# Design review: an antibody Fv against the At3g58240 MATH domain

The target was the MATH domain of the Arabidopsis thaliana MATH domain and coiled-coil domain-containing protein At3g58240.

Target sequence: DNKFTWVIKNFCSVSPKPIYSDQFLIGGNKWHILAYSKKRDGHQFLCLDLELVDCEFLPSEWRKVVKVSFTVVNFFSKKLSRQIGLKHCFNKKERSKGGSLFHLSELTDKKSGFLVDGEVEIVAQI

Starting heavy (HC) and light (LC) chains, each numbered sequentially: VH: EVQLVQSGAEVKKPGESLKISCKGSGYTLTGNNSGWVRQMPGKGLEWMGIIFPNGIRKRYSPSFQGQVTISADKSITTAYLQWSSLKASDTAMYYCARMVEVDDTNVFALWGQGTLVTVSS VL: DIVMTQTPLSSPVTLGQPASISCRSSQSVVAADGNNRLSWLQQRPGQPPRLLIYEASNRLSGVPDRFSGSGAGTDFTLKISRVEAEDVGVYYCMQILQPPYTFGGGTKVEIK

Co-folded model of the target and the binder:
Amino acid sequence: DNKFTWVIKNFCSVSPKPIYSDQFLIGGNKWHILAYSKKRDGHQFLCLDLELVDCEFLPSEWRKVVKVSFTVVNFFSKKLSRQIGLKHCFNKKERSKGGSLFHLSELTDKKSGFLVDGEVEIVAQI
Amino acid sequence: EVQLVQSGAEVKKPGESLKISCKGSGYTLTGNNSGWVRQMPGKGLEWMGIIFPNGIRKRYSPSFQGQVTISADKSITTAYLQWSSLKASDTAMYYCARMVEVDDTNVFALWGQGTLVTVSS
Amino acid sequence: DIVMTQTPLSSPVTLGQPASISCRSSQSVVAADGNNRLSWLQQRPGQPPRLLIYEASNRLSGVPDRFSGSGAGTDFTLKISRVEAEDVGVYYCMQILQPPYTFGGGTKVEIK
Repeated sequence: DNKFTWVIKNFCSVSPKPIYSDQFLIGGNKWHILAYSKKRDGHQFLCLDLELVDCEFLPSEWRKVVKVSFTVVNFFSKKLSRQIGLKHCFNKKERSKGGSLFHLSELTDKKSGFLVDGEVEIVAQI
Repeated sequence: EVQLVQSGAEVKKPGESLKISCKGSGYTLTGNNSGWVRQMPGKGLEWMGIIFPNGIRKRYSPSFQGQVTISADKSITTAYLQWSSLKASDTAMYYCARMVEVDDTNVFALWGQGTLVTVSS
Repeated sequence: DIVMTQTPLSSPVTLGQPASISCRSSQSVVAADGNNRLSWLQQRPGQPPRLLIYEASNRLSGVPDRFSGSGAGTDFTLKISRVEAEDVGVYYCMQILQPPYTFGGGTKVEIK
């Protein structure tokens, strides 16, 4: 299985301080997702990072090339879902990588199809 | 051909448990939201709740919260509706419905044939 | 919860004559993309519900063109231009903007 689903409860509380998903195993590696907001040009954005967990137990020159996509699920339509992909070489100096930027105003609109009872669904696929 | 097939009619006594099923066929049904609807004899349709594609996320109508459990298997090909202790007032027809994307929008286009549940002493 | 109110409760109709069913929601069912998250269902006697109209006005494939839906926001109408014997049954509006989804009380169409 190469997918992990994260339902973020009380999504309107997302802040610059990261919140963390549960840890999960994909491809023999333990991961978690970080979610936080970032202000840019007067707008608030959702940022999602993939982070490798327990990597201090790996050989000193370890590297892992990973292709990941993050999907913010739209309940009304798959076409309205937002997806971003990245490819990164994880290593001792760069254990975390993200770059997904998505307007928080869009996600927190109750009629947009992303927010259901204050919750948002994120799917990571590695 | 895509369809939903529900488990057969049940006759039960108050206090007994029951789990009924709704199995989807066809490749387009994998990962689609599944819902359950009650129709009491001679009455209209009542939405009970929905389970989302991953099987983790559920939403119940307030009158059904704590009264039933909605679940699904790992592949979300079969959805379930379950009572831990049936009451006579649970006597009704139960339908499953599944969201299908039609013209890029999710709608409840698929409905099961219904499962009649009769609870009497 | 969004309350759906249908009128009339019963619509006896002569074969070949039109029928009109009204549905009103307690709050707007318009999504951010401008689409109405409003469905119309048909339930023939002894049968499960069947989707007829989605997003207020779109007929599902295989639904006869005598069925049409209209309206927006909070007020919606289902029309049958010429009622046939097979149209006997109960018709429900349903909002799917937000859980819990809710149905109208139903309108029984019958031949008089």

All structures and outcomes here were computed predictions, not laboratory measurements.

## Trial 1

HC N33->Y was combined with LC A32->S/R37->M. HC N33 had grazed target F75, and LC R37 had rested against target F76. LC A32 had contacted target S112 and shared a backbone hydrogen bond with target K111.

Of the starting design and this variant, the better predicted binder was the start, which remained the working design. The variant could not be placed confidently, leaving the cause unclear.

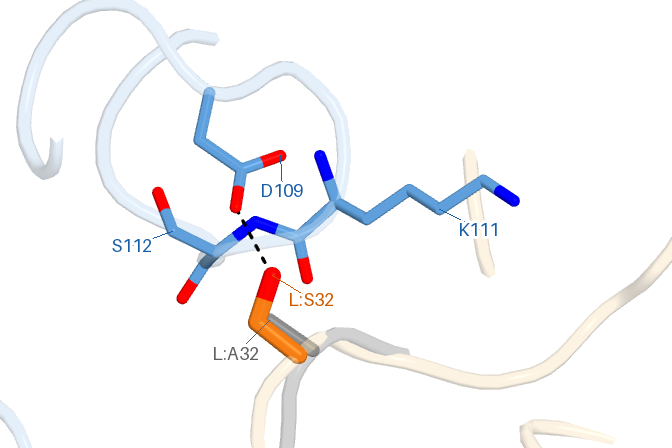
LC A32->S (old side chain gray, new orange) beside target D109, K111 and S112 (blue). In every panel, a dashed line is a polar contact in that particular model; some don't hold up in repeat predictions, and the text doesn't count them.

## Trial 2

The mutations were HC M99->L and LC A31->M/L97->I/Y101->Q. HC M99 and LC Y101 had packed against target F75, and LC A31 and L97 against target F76.

In predicted binding, the variant fell far short of the working design. No reliable pose emerged. Reshaping the surroundings of both phenylalanines at once may have spoiled the fit.

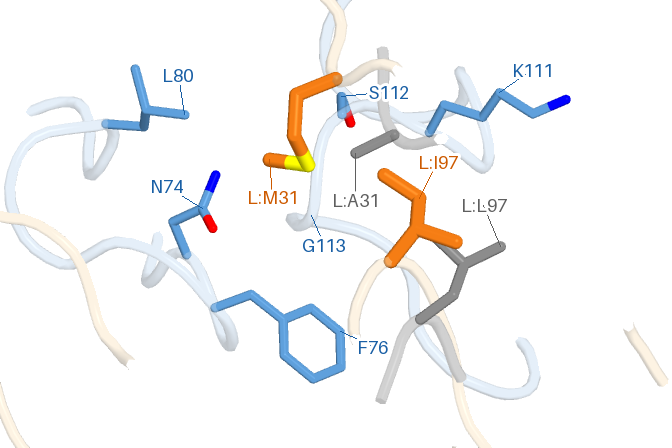
LC A31->M/L97->I with target N74, F76, L80 and K111 to G113.

## Trial 3

This trial made HC G55->I/T105->S and LC V30->L. HC G55 had lacked steady contact, HC T105 had brushed target F76 and S77, and LC V30 had just reached target K111.

Grafting these onto the working design loosened its predicted grip. The binding arrangement was uncertain, and the faint original contacts did not explain the loss.

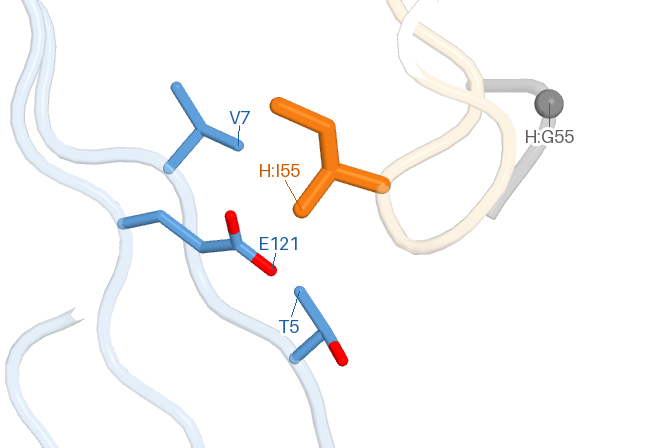
HC G55->I with target T5, V7 and E121, the old binder overlaid on the new pose.

## Trial 4

HC N32->P/N33->W/M99->L accompanied LC A32->F. HC N32 had made no lasting contact, HC N33 and M99 had bordered target F75, and LC A32 had met target K111 and S112.

Of the two, the working design was the better modelled binder. The variant had no dependable pose. A rigid proline or the added aromatic bulk might have distorted the loops.

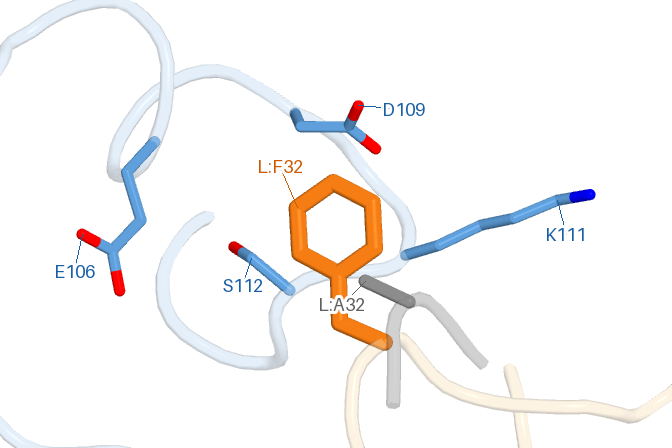
LC A32->F with target E106, D109, K111 and S112.

## Trial 5

HC N33->Y/N54->S was paired with LC P99->L. HC N33 had skimmed target F75, HC N54 had leaned on target T5, and LC P99 on target V116.

The variant outperformed the working design in predicted binding and replaced it. HC Y33 and LC L99 both packed against target F75, while HC S54 had no steady partner. Covering that hydrophobic ring with larger side chains plausibly outweighed the lost contacts, though no mutation was isolated.

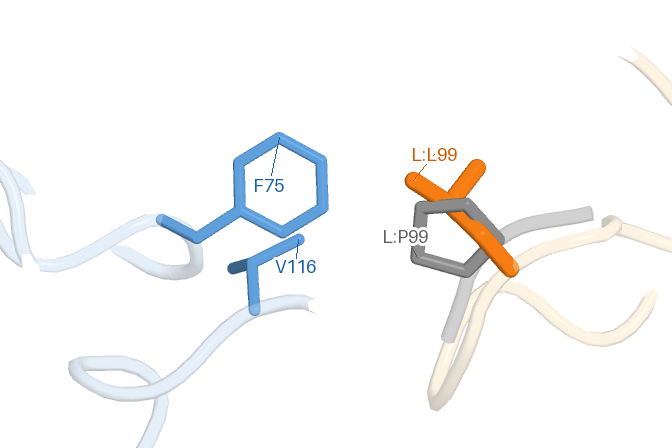
LC P99->L with target F75 and V116.

## Trial 6

HC G31->E added an acidic side chain in CDR-H1, where glycine had made no consistent contact.

The mutation left the working design's predicted grip about unchanged and was not adopted. HC E31 formed salt bridges with target K3 and K78, HC M99 gained packing against target F75, and HC E101 hydrogen-bonded to target S77. The new charge pairs may have only repaid the cost of shedding water.

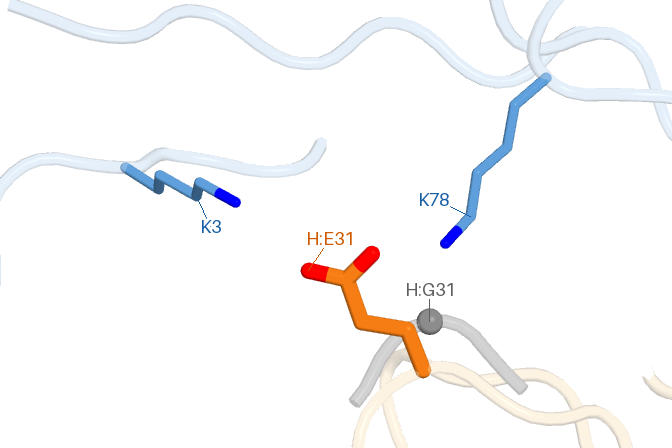
HC G31->E with target K3 and K78.

## Trial 7

The mutations were HC Y33->V/T105->S and LC A32->W/L99->V. HC Y33 and LC L99 had covered target F75, HC T105 had grazed target F76 and S77, and LC A32 had lain against target K111 and S112.

Between the working design and this variant, predicted binding favored the working design by far. The variant's placement was unresolved. The valines may have been too short to cover target F75, or tryptophan too bulky for its site.

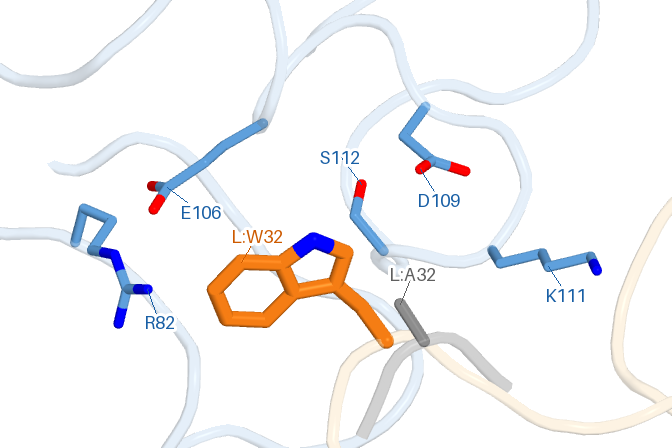
LC A32->W with target R82, E106, D109, K111 and S112.

## Trial 8

HC G31->E/T105->S joined LC A32->S/N35->K. HC G31 and LC N35 had lacked steady partners, and HC T105 had brushed target F76 and S77. LC A32 had packed against target K111 and S112, hydrogen-bonding only through its backbone.

The variant slightly outperformed the working design in modelled binding, and all four mutations were carried forward. LC S32 kept the backbone bond and added hydrogen bonds to target D109 and the backbone of target K111 and S112. HC E31 paired with target K78 and HC M99 packed against target F75, while HC S105 and LC K35 added no contacts. A small hydroxyl seemed suited to this polar target loop, but its contribution was not separated.

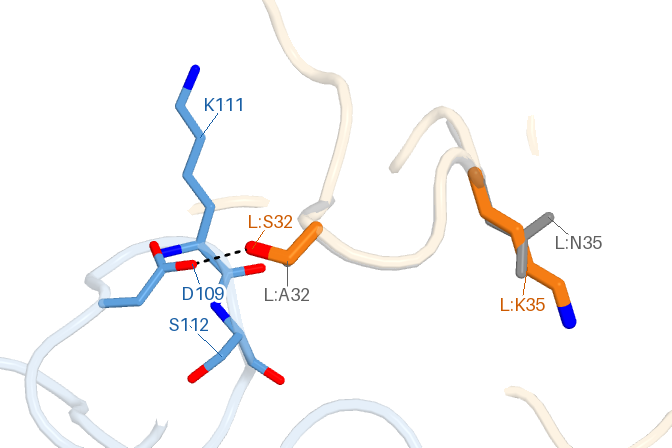
LC A32->S/N35->K with target D109, K111 and S112.

## Trial 9

LC V30->L lengthened a CDR-L1 side chain that had only grazed target K111.

Grafting it onto the working design left the expected grip much the same, so valine stayed. Leucine touched target K111 just as lightly. LC D33 gained packing against target L80, perhaps offsetting losses elsewhere: HC F52 and M99 left target F75, and LC S32 lost its bond to target S112.

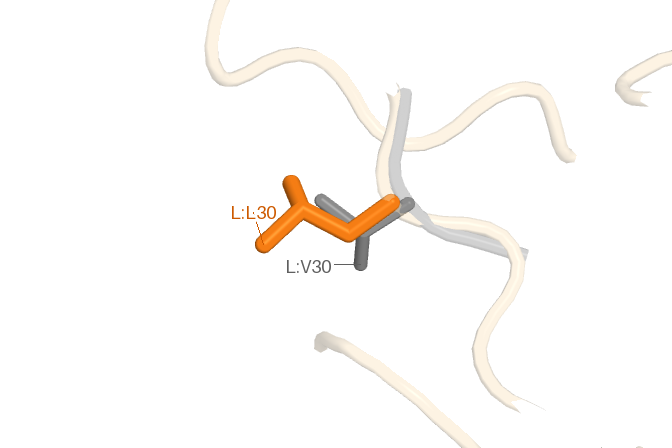
LC V30->L, with no target residue close enough to draw.

## Trial 10

HC I50->Y/E101->H came with LC A31->Y. HC I50 had brushed target F75, HC E101 had lain along target K78 and hydrogen-bonded to its backbone, and LC A31 had abutted target F76.

Of the two, the working design was by far the better predicted binder. No trustworthy pose was found. The tyrosines may have crowded the target's phenylalanines, or histidine may have broken the hold on target K78.

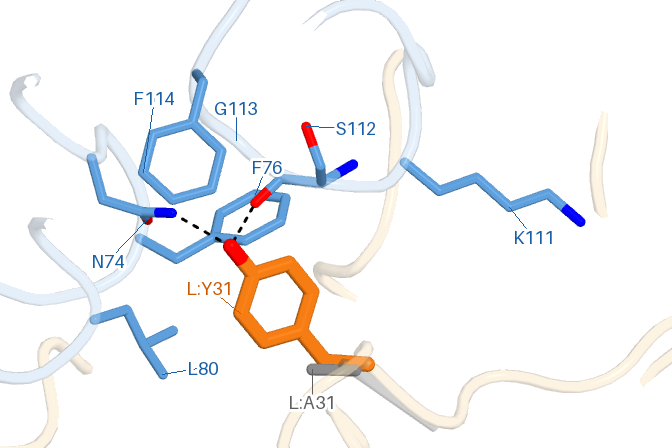
LC A31->Y with target residues including F76, L80 and K111, the old binder overlaid on the new pose.

## Trial 11

This trial made HC F52->I/S105->W and LC S32->K. HC F52 had contacted target F75 and V116, HC S105 had skimmed target F76 and S77, and LC S32 had bonded to target D109, K111 and S112.

The variant underperformed the working design in computed binding. HC W105 packed against target F76, S77 and L80, and LC K32 formed a salt bridge with target D109. However, HC I52 lost target V116, serine's extra bonds to the target backbone vanished, and LC Y101 left target F75. The salt bridges to target K78 and K79 also broke. Together these losses probably outweighed the gains.

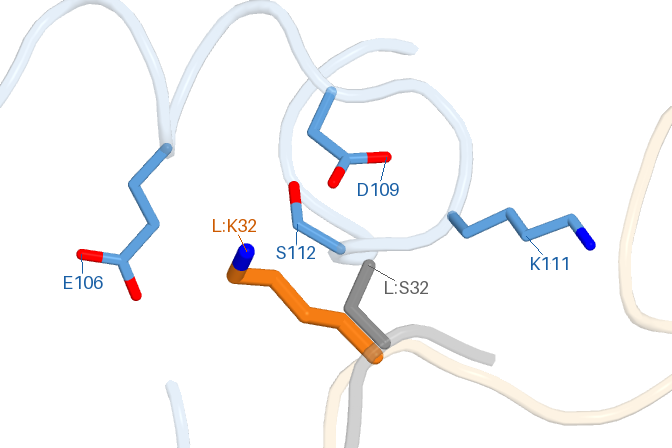
LC S32->K with target E106, D109, K111 and S112.

## Trial 12

LC Y101->V removed a CDR-L3 ring that had rested against target F75.

This mutation improved the working design's predicted grip and was kept. Valine made no steady target contact, but LC L99 gained packing against target V116, while HC F52 lost its packing against target F75. The benefit was probably indirect, with the smaller side chain letting its neighbors settle differently.

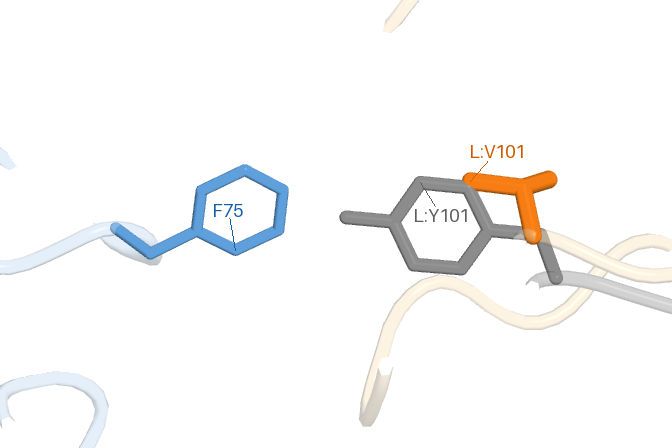
LC Y101->V with target F75.

## Trial 13

HC T28->D introduced a charge at a CDR-H1 position that had lacked stable target contact.

Of the working design and this variant, neither was the clearly better predicted binder, so threonine stayed. Aspartate also found no partner, presumably lying too far from the interface. Elsewhere, LC S32 lost its bond to the backbone of target S112.

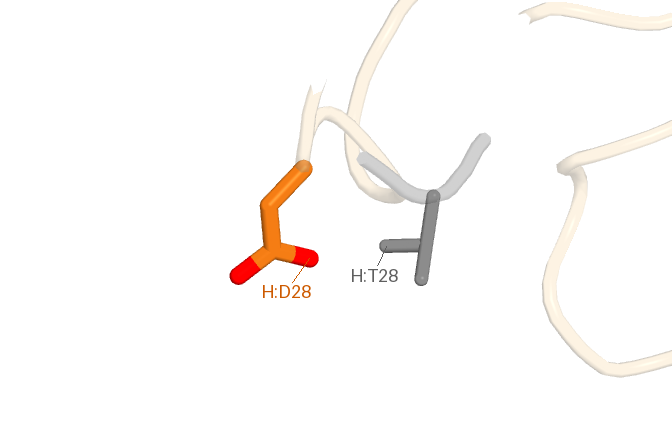
HC T28->D, the old binder overlaid on the new pose, with no target residue near enough to draw.

## Trial 14

HC F52->Y/R57->N/D104->T accompanied LC S32->Q. HC F52 had contacted target V116. HC R57 had formed salt bridges with target E119 and E121, and HC D104 with target K79. LC S32 had bonded to target D109, K111 and S112.

The variant's predicted binding greatly underperformed that of the working design. New hydrogen bonds linked HC Y52 to target V116 and E119, and HC N57 to target K9. But the salt bridges from HC positions 57 and 104 disappeared, LC Q32 lacked serine's extra bonds to the target backbone, and HC R59 sat near the like-charged target K9. Poorer charge matching was a likely cause.

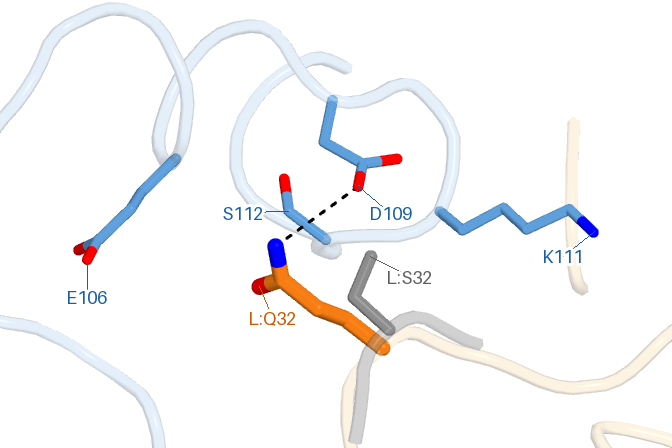
LC S32->Q with target E106, D109, K111 and S112.

## Trial 15

HC E31->G/S105->T and LC S32->A/L99->P restored four starting residues. HC E31 had paired with target K78, HC S105 had grazed target F76, LC S32 had bonded to target D109, K111 and S112, and LC L99 had contacted target V116.

Grafting these reversions onto the working design greatly loosened its predicted grip. The salt bridge and serine's side-chain bonds were lost, although LC P99 packed against target F75 and V116. Since HC G31->E alone had made little difference, the LC reversions were plausible but unproven causes.

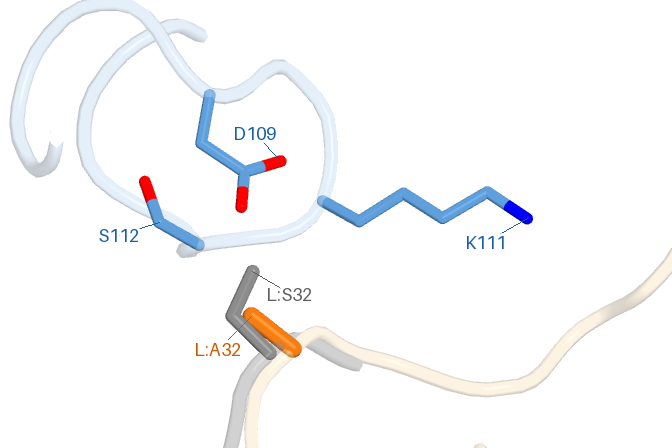
LC S32->A with target D109, K111 and S112.

## The final design and what the target favored

The best design came from trial 12 and was predicted to bind far better than the start, with a confidently modelled interface. It carried HC G31->E/N33->Y/N54->S/T105->S and LC A32->S/N35->K/P99->L/Y101->V.

Final sequence: VH: EVQLVQSGAEVKKPGESLKISCKGSGYTLTENYSGWVRQMPGKGLEWMGIIFPSGIRKRYSPSFQGQVTISADKSITTAYLQWSSLKASDTAMYYCARMVEVDDSNVFALWGQGTLVTVSS VL: DIVMTQTPLSSPVTLGQPASISCRSSQSVVASDGKNRLSWLQQRPGQPPRLLIYEASNRLSGVPDRFSGSGAGTDFTLKISRVEAEDVGVYYCMQILQLPVTFGGGTKVEIK

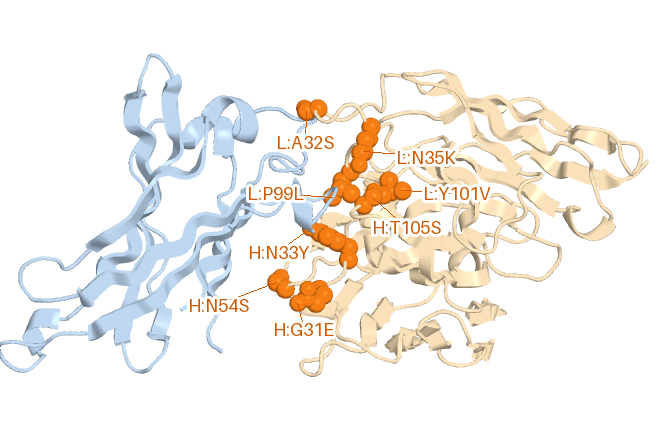
The final complex, with the target pale blue, the binder pale orange and side chains that differ from the start as orange spheres.

The predictions favored a close, largely hydrophobic fit around two target phenylalanines. HC Y33, I50 and M99 covered target F75, while LC A31, R37 and L97 surrounded target F76, and HC N106 hydrogen-bonded to the backbone of both. HC F52 and LC L99 covered target V116. Valine in place of LC Y101 was the only gain traced to a single mutation.

Around that core, the favored designs matched charges: basic HC R57 and R59 faced target D117, E119 and E121, and acidic HC E31, E101 and D104 faced target K78 and K79. They also had a small hydrogen-bonding serine at LC position 32, beside target D109 to S112.

The predictions disfavored variants that put large residues at LC positions 31 or 32, shortened HC Y33 and LC L99, or removed the charges of HC R57 and D104. Each of these came with other mutations, so they marked risks to avoid rather than proven causes.